Biochemist: The target is a Roadblock/LAMTOR2 domain-containing protein from Thermococcus: MAAVDLVMDKILTDMLEIDGVIGTIVVDKDGLVIESAMKKNLDREAIAGVLHELVSAIKLIGDQFGSGELKEAILEYKNARTFVNPIGADYYLIVIGDSELNLGRMKLELRKVLPKLEEMLY

The starting binder is a nanobody, numbered sequentially along its chain: EVQLVESGGGLVQPGGSLTLSCAASGFISDMRAAAWYRQAPGKKRELVAGIWTDGESIEMDSVKGRFTISRDNAKNSVYLQMNSLRAEDTAVYYCAAAFEINGKRQAYWGQGTLVTVSS

This is the structural model for those sequences.
Amino acid sequence: MAAVDLVMDKILTDMLEIDGVIGTIVVDKDGLVIESAMKKNLDREAIAGVLHELVSAIKLIGDQFGSGELKEAILEYKNARTFVNPIGADYYLIVIGDSELNLGRMKLELRKVLPKLEEMLY
Amino acid sequence: EVQLVESGGGLVQPGGSLTLSCAASGFISDMRAAAWYRQAPGKKRELVAGIWTDGESIEMDSVKGRFTISRDNAKNSVYLQMNSLRAEDTAVYYCAAAFEINGKRQAYWGQGTLVTVSS
Repeated sequence: MAAVDLVMDKILTDMLEIDGVIGTIVVDKDGLVIESAMKKNLDREAIAGVLHELVSAIKLIGDQFGSGELKEAILEYKNARTFVNPIGADYYLIVIGDSELNLGRMKLELRKVLPKLEEMLY
Repeated sequence: EVQLVESGGGLVQPGGSLTLSCAASGFISDMRAAAWYRQAPGKKRELVAGIWTDGESIEMDSVKGRFTISRDNAKNSVYLQMNSLRAEDTAVYYCAAAFEINGKRQAYWGQGTLVTVSS
């Protein structure tokens, strides 16, 4: 048990209190789940693996156009919104939400949360 | 190498106050994120409060409004002010903190300090 990992778990769990958030997952650069919090019984390892492959492809697109490092990806579906944000060079935060998840509210929360997760991981 | 040493525990009456201290020593970098945990007899160790390098903090609902975590970065120290103590706060309290050692994040535990809330 790492001495401060429960602080990260608290952050992820508290994010579930935001209206529309269904799950929060921190994954490493290889797509392996580090920590997660879920309202539903979802297959977090499968979600992380699929999104890892997606992020890899998105980075290749950015490389082709010289766009620099990926800052964020937002996937909007008819009934869902998913946020994928790098944490430093080696990790990502995945936020899974329903279609009612407010984009502006989530971006404000991510500005607060991402630096704190980075401090926990690095 | 790095050692975290808690102090300030003891016996206190319900409604009373205590301040716990945790000082880092040894050949270390600056302290990064830190936290206080507690473990009551027969129970799992639980997070009480955490604090980041910039002083922002998070407190568990069970102690919110009663306990305050703080830090002194110049002294590599972290503190827990405990007010309005209750019998259920009786536990061994542990300090935990992260440091960068050889380019990698390493986290350490203190040995704990006993807090007993009893009339």

Structural biologist: Nothing here comes from an assay; all structures and effects on binding are computed predictions.

Biochemist: The first edit is W52Q, in CDR2. The tryptophan lies against target V7, I11, K116, E119 and M120 and hydrogen-bonds to the K116 backbone. Is predicted binding lower or higher afterward?

Structural biologist: Lower. The variant has no reliable pose, so its contacts are unknown. Glutamine probably cannot replace a broad ring on this largely nonpolar patch. The starting design remains the parent sequence.

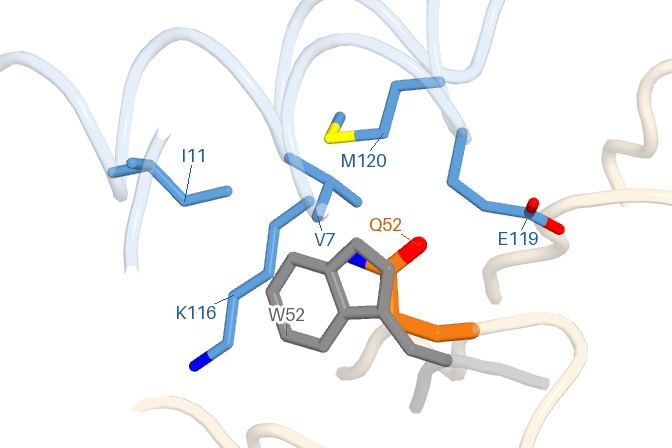
W52Q is shown with the old side chain in gray, the new one in orange, and target V7, I11, K116, E119 and M120 in blue. Each close-up shows one of several predicted models, with close polar atoms joined by dashes; the text follows the consensus of the predictions, so the two can differ.

Biochemist: Next door, binder T53 hydrogen-bonds to target E119 through both backbone and side chain. What does T53P do to the strength of the complex?

Structural biologist: It is predicted to weaken it, and no dependable pose emerges. Proline has neither a backbone NH nor a hydroxyl, so it presumably forfeits both bonds.

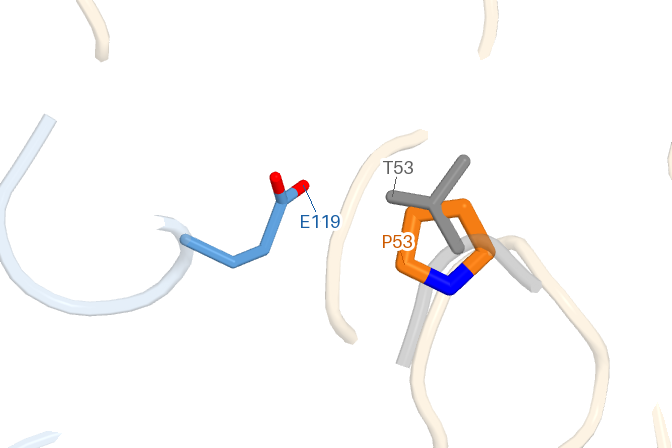
T53P is shown beside target E119.

Biochemist: Is T53A, at the same contact with target E119, likely to make the binder stickier?

Structural biologist: No, it is predicted to be less sticky, again with an uncertain pose. Alanine keeps the backbone NH, which suggests that the threonine side chain itself matters, probably through its hydroxyl.

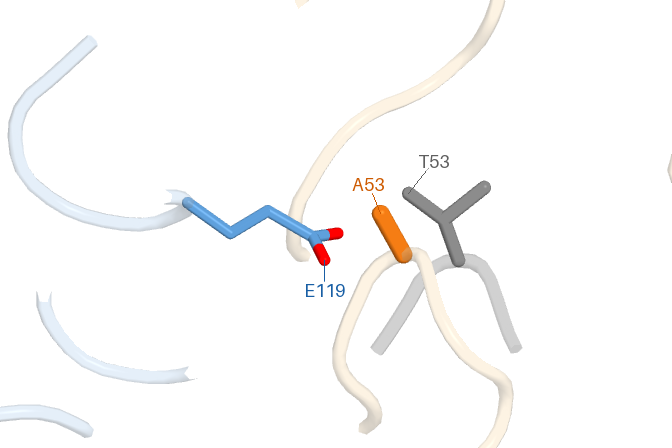
The T53A variant is laid onto the earlier design's pose, beside target E119.

Biochemist: W52R and I58W come together in CDR2, replacing the ring on the target patch around I11 and M120 and an isoleucine against target K10. Does binding go down?

Structural biologist: Yes, predicted binding goes down, and the binder cannot be placed with confidence. Arginine may suit the nonpolar patch poorly, but this variant cannot separate the two edits.

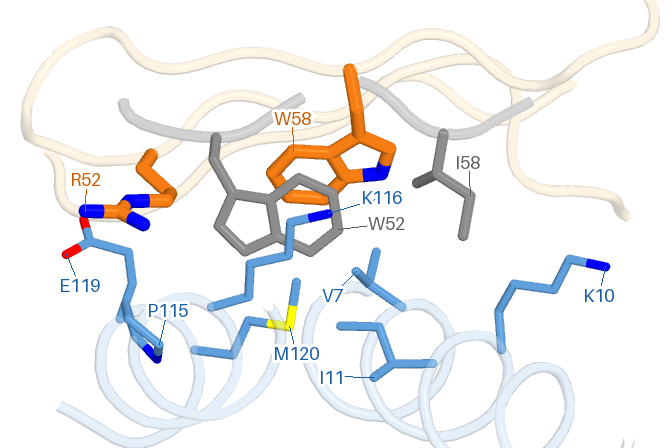
W52R and I58W are shown with target residues including V7, K10, I11, K116 and M120.

Biochemist: In CDR3, A107 rests against target A3. Is binding lower or higher after A107E?

Structural biologist: Higher in the prediction, so this becomes the parent sequence. The glutamate touches target A2 and A3 and hydrogen-bonds to the A3 backbone. A target helix begins there, and its exposed NH groups plausibly welcome a carboxylate. Binder R105 also gains bonds to the backbone of target E119 and Y122, while binder R32 stops packing against Y122.

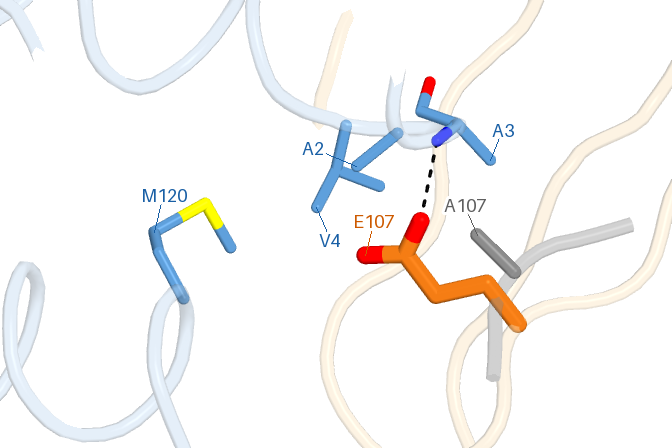
A107E is shown with target A2, A3, V4 and M120.

Biochemist: Now W52F with I58L. Binder W52 still covers its patch and bonds to the target K116 backbone, and binder I58 here touches target V7 and K10. What does the pair do to the strength of the complex?

Structural biologist: It strengthens the modelled complex, and both edits join the parent sequence. Phenylalanine covers the same target residues without the hydrogen bond, leucine touches only K10, and binder R105 loses its bond to target Y122. Aromatic packing seems to matter more than the tryptophan's bond, but the contacts do not explain the gain, and neither edit can take the credit alone.

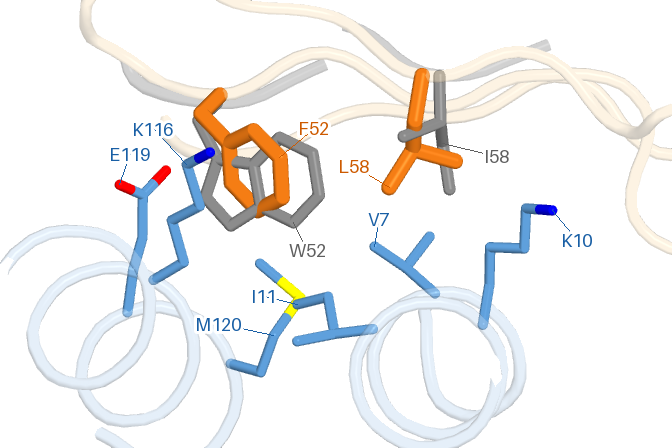
W52F and I58L are shown with target V7, K10, I11, K116, E119 and M120.

Biochemist: In CDR1, A33 sits against target E119 and M120. Is A33W likely to make the binder stickier?

Structural biologist: Yes, it is predicted to be stickier, and the edit is carried forward. Tryptophan keeps those contacts, bonds to E119 through its backbone and reaches target A3 and V4. The large ring probably helps by spanning the target's two terminal helices. Binder E107 adds packing and a hydrogen bond to V4, although binder R32 loses its bond to target Y122.

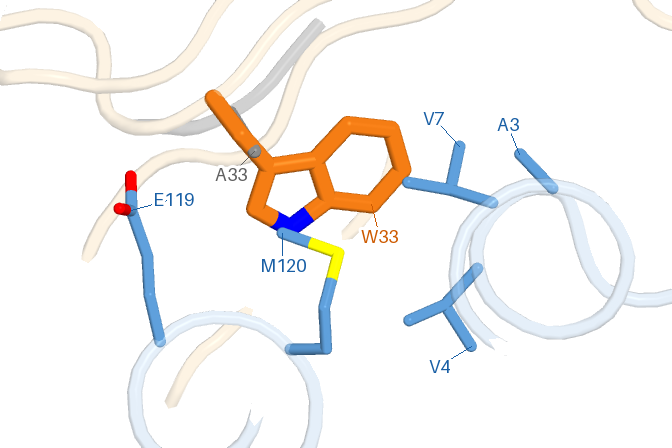
A33W is shown with target A3, V4, V7, E119 and M120.

Biochemist: W33N with F52W changes both that spanning ring and the one covering target V7, I11 and M120. Does binding drop?

Structural biologist: Yes, it is predicted to drop. Binder W52 regains its bond to the target K116 backbone, but binder N33 does not reach target A3 or V4, and binder E107 loses its bond to V4. The shorter reach is a plausible cause, though the edits are not separated here.

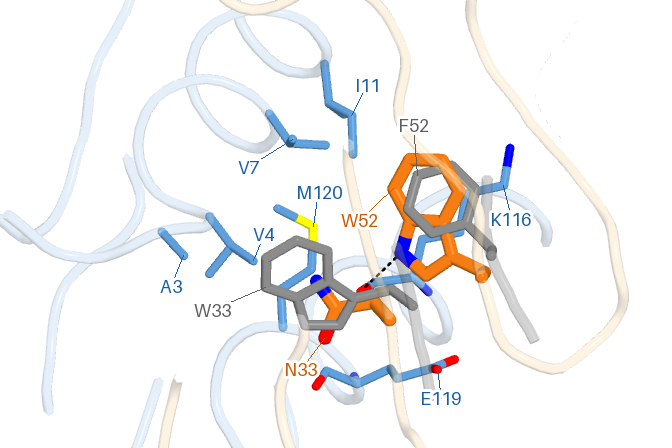
F52W and W33N are shown with target A3, V4, V7, I11, K116, E119 and M120.

Biochemist: In CDR2, E56 lies against target K116 and forms a salt bridge with it. Is binding lower or higher after E56D?

Structural biologist: Neither; predicted binding is essentially the same. Aspartate keeps both the packing and the salt bridge, perhaps because the flexible lysine accommodates a shorter partner. The parent sequence keeps E56.

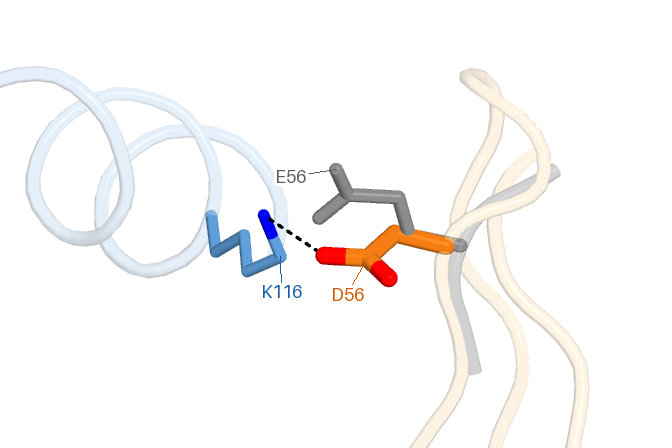
E56D is shown beside target K116.

Biochemist: W33N now comes alone, replacing the ring against target A3, V4, E119 and M120. What does it do to the strength of the complex?

Structural biologist: It weakens the predicted complex. Asparagine keeps the backbone bond to target E119 but touches only that residue. Binder E107 loses its bond to target V4, and binder L47 its contact with target K10. This isolates position 33 and supports the idea that a broad nonpolar surface is what counts there.

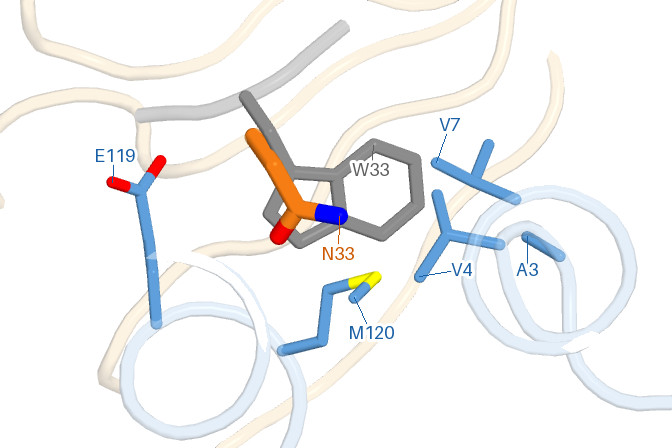
W33N is shown with target A3, V4, V7, E119 and M120.

Biochemist: Binder E107 nestles against target A3 and V4 and bonds to the backbone of both. Is E107Y likely to make the binder stickier?

Structural biologist: No, it is expected to be less sticky. Tyrosine touches V4 but makes neither bond, and binder T53 loses its packing against target E119. The bulky ring may fit the start of the helix less well than glutamate does.

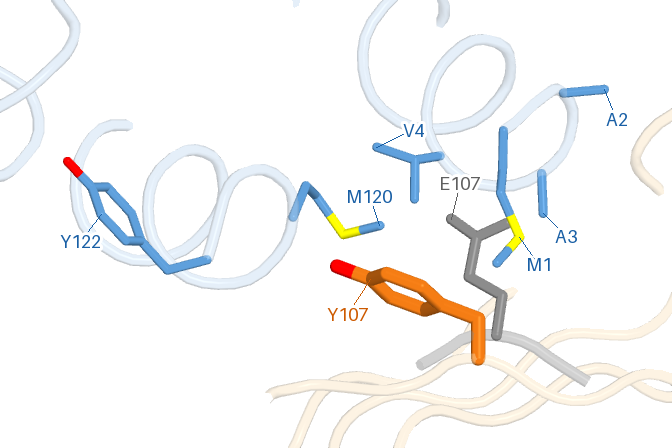
E107Y is shown with target M1, A2, A3, V4, M120 and Y122.

Biochemist: F52Q with E107G replaces the ring on the target patch around I11 and the glutamate bonded to target A3 and V4. Does binding go down?

Structural biologist: Yes, predicted binding falls sharply, and there is no trustworthy pose to inspect. Two contact sites are probably compromised at once, though the share of each edit is unknown.

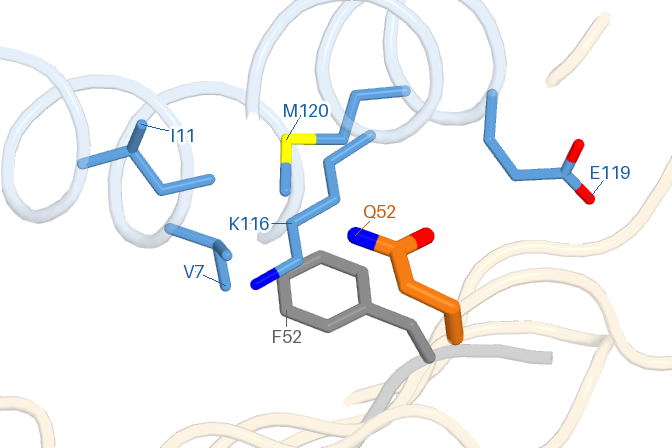
F52Q is shown with target V7, I11, K116, E119 and M120.

Biochemist: Binder L58 leans on target K10. Is binding lower or higher after L58R?

Structural biologist: Lower, by prediction. Arginine still touches K10 and adds a salt bridge to target D14, while the backbone of binder E59 gains a bond to K10. However, binder K64 now sits close to that same lysine. Crowded positive charges may outweigh the new polar contacts, so an extra salt bridge does not guarantee a better design.

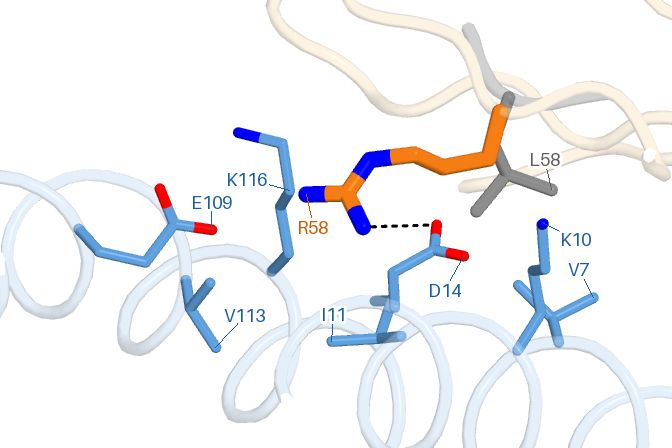
L58R is shown with target residues including V7, K10, I11 and D14.

Biochemist: Binder F52 covers target V7, I11, K116, E119 and M120. What does F52R alone do to the strength of the complex?

Structural biologist: It greatly weakens the modelled complex, leaving no reliable pose. Arginine would bring a charge onto nonpolar side chains and close to target K116. Together with the glutamine variants, this suggests that the site prefers an aromatic ring to a polar or charged group.

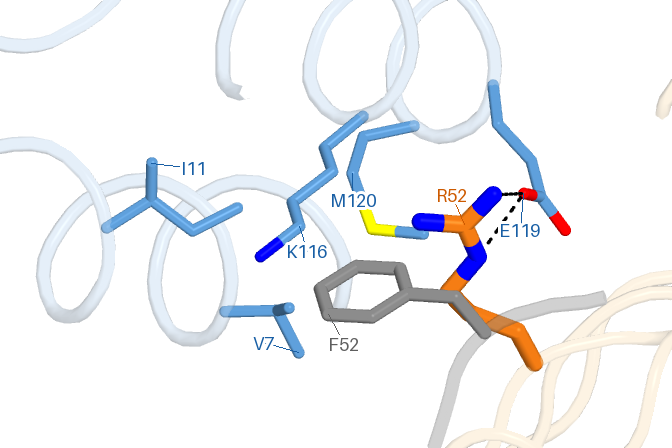
F52R is shown with target V7, I11, K116, E119 and M120.

Biochemist: In CDR2, D54 forms a salt bridge with target K116, while binder E107 bonds to target A3 and V4. Is D54E with E107L likely to make the binder stickier?

Structural biologist: No, predicted binding is about unchanged, and the parent sequence stays. Binder E54 makes no lasting contact, binder L107 only grazes target A3, and binder W33 loses its backbone bond to target E119. The contacts do not explain why these losses cost so little, and they caution against calling the E107 bonds essential.

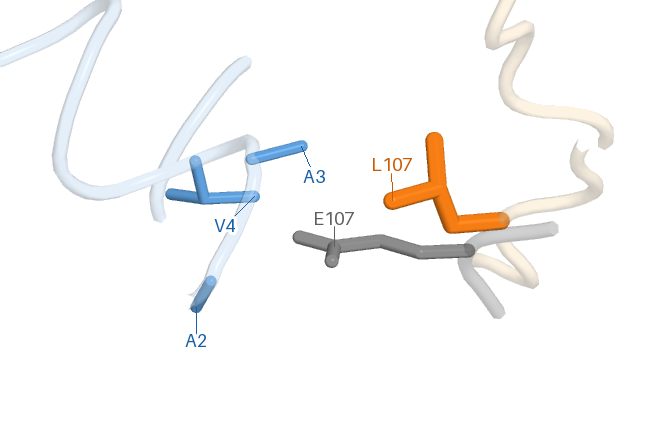
E107L is shown with target A2, A3 and V4.

Biochemist: D30G and W33N are both in CDR1. The aspartate has no stable contact with the target, while the tryptophan spans target A3, V4, E119 and M120. Does binding fall?

Structural biologist: Yes, it is computed to fall. Glycine makes no lasting contact either, asparagine merely rests against E119, and binder E107 again loses its bond to V4. This resembles W33N alone, so that edit is probably enough to account for it.

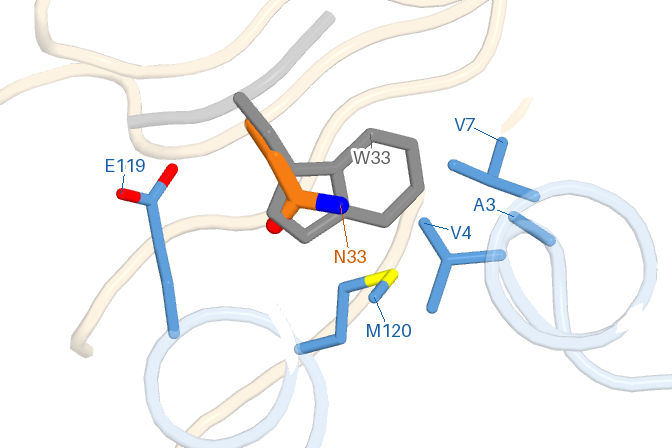
W33N is shown among target A3, V4, V7, E119 and M120.

Biochemist: Also in CDR1, A35 just brushes target V7. Is binding lower or higher after A35E?

Structural biologist: Much lower in the prediction. Glutamate presses against V7, but binder F52 loses that contact, binder W33 loses target A3, and binder L47 loses target K10. A larger, charged side chain in this nonpolar spot probably disturbs its neighbors and is costly to bury.

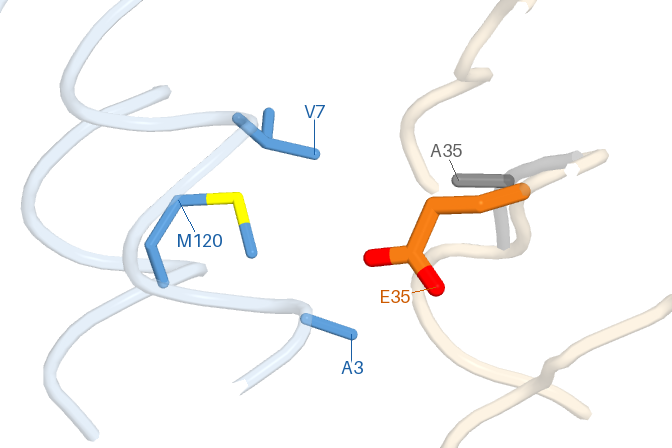
A35E is shown with target A3, V7 and M120.

Biochemist: D54Q replaces the binder aspartate paired with target K116. What does it do to the strength of the complex?

Structural biologist: Nothing notable is predicted, and the edit is not kept. Glutamine finds no steady partner, and binder T53 loses its packing against target E119. The salt bridge appears dispensable, perhaps because binder E56 also pairs with K116.

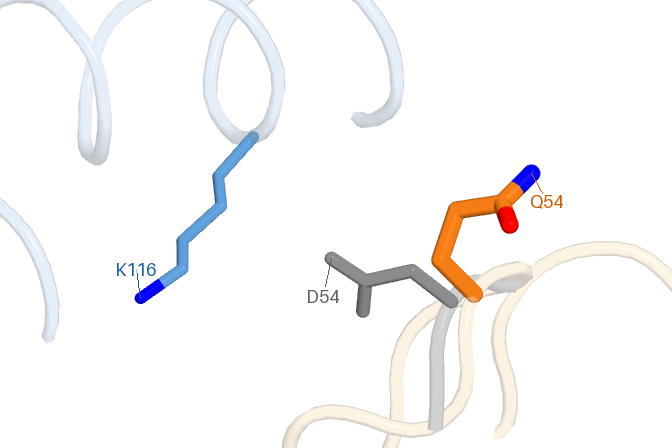
D54Q is shown beside target K116.

Biochemist: Which design ranks best overall?

Structural biologist: The one carrying A33W, W52F, I58L and A107E. Its predicted binding is far better than that of the starting design, and its interface is modelled with confidence.

Its sequence is: EVQLVESGGGLVQPGGSLTLSCAASGFISDMRWAAWYRQAPGKKRELVAGIFTDGESLEMDSVKGRFTISRDNAKNSVYLQMNSLRAEDTAVYYCAAAFEINGKRQEYWGQGTLVTVSS

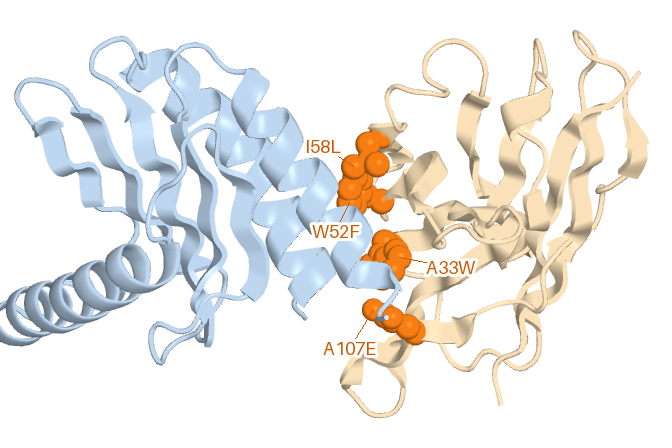
The whole final complex is shown with the target in pale blue, the binder in pale orange, and side chains that differ from the start as orange spheres.

Biochemist: What does this target want from a binder?

Structural biologist: The predictions favor two aromatic side chains across the target's terminal helices: tryptophan at binder position 33, reaching from target A3 and V4 to E119 and M120, and phenylalanine or tryptophan at binder position 52, over target V7, I11 and M120. They also favor threonine at binder position 53 to hydrogen-bond with target E119. At binder position 107, glutamate against the start of the first helix outranks alanine and tyrosine, although leucine is tolerated alongside D54E.

Around that core, binder position 56 accepts either acid opposite target K116, and binder position 54 can do without its charge. Framework residues Y37, L47, M60, D61 and W109 also meet the target's first helix, but no variant tests them.

The predictions argue against glutamine or arginine at binder position 52, alanine or asparagine at 33, and proline or alanine at 53. They favor leucine over arginine at 58, next to target K10, and a small, uncharged side chain at 35, where even a slight contact leaves little tolerance for glutamate.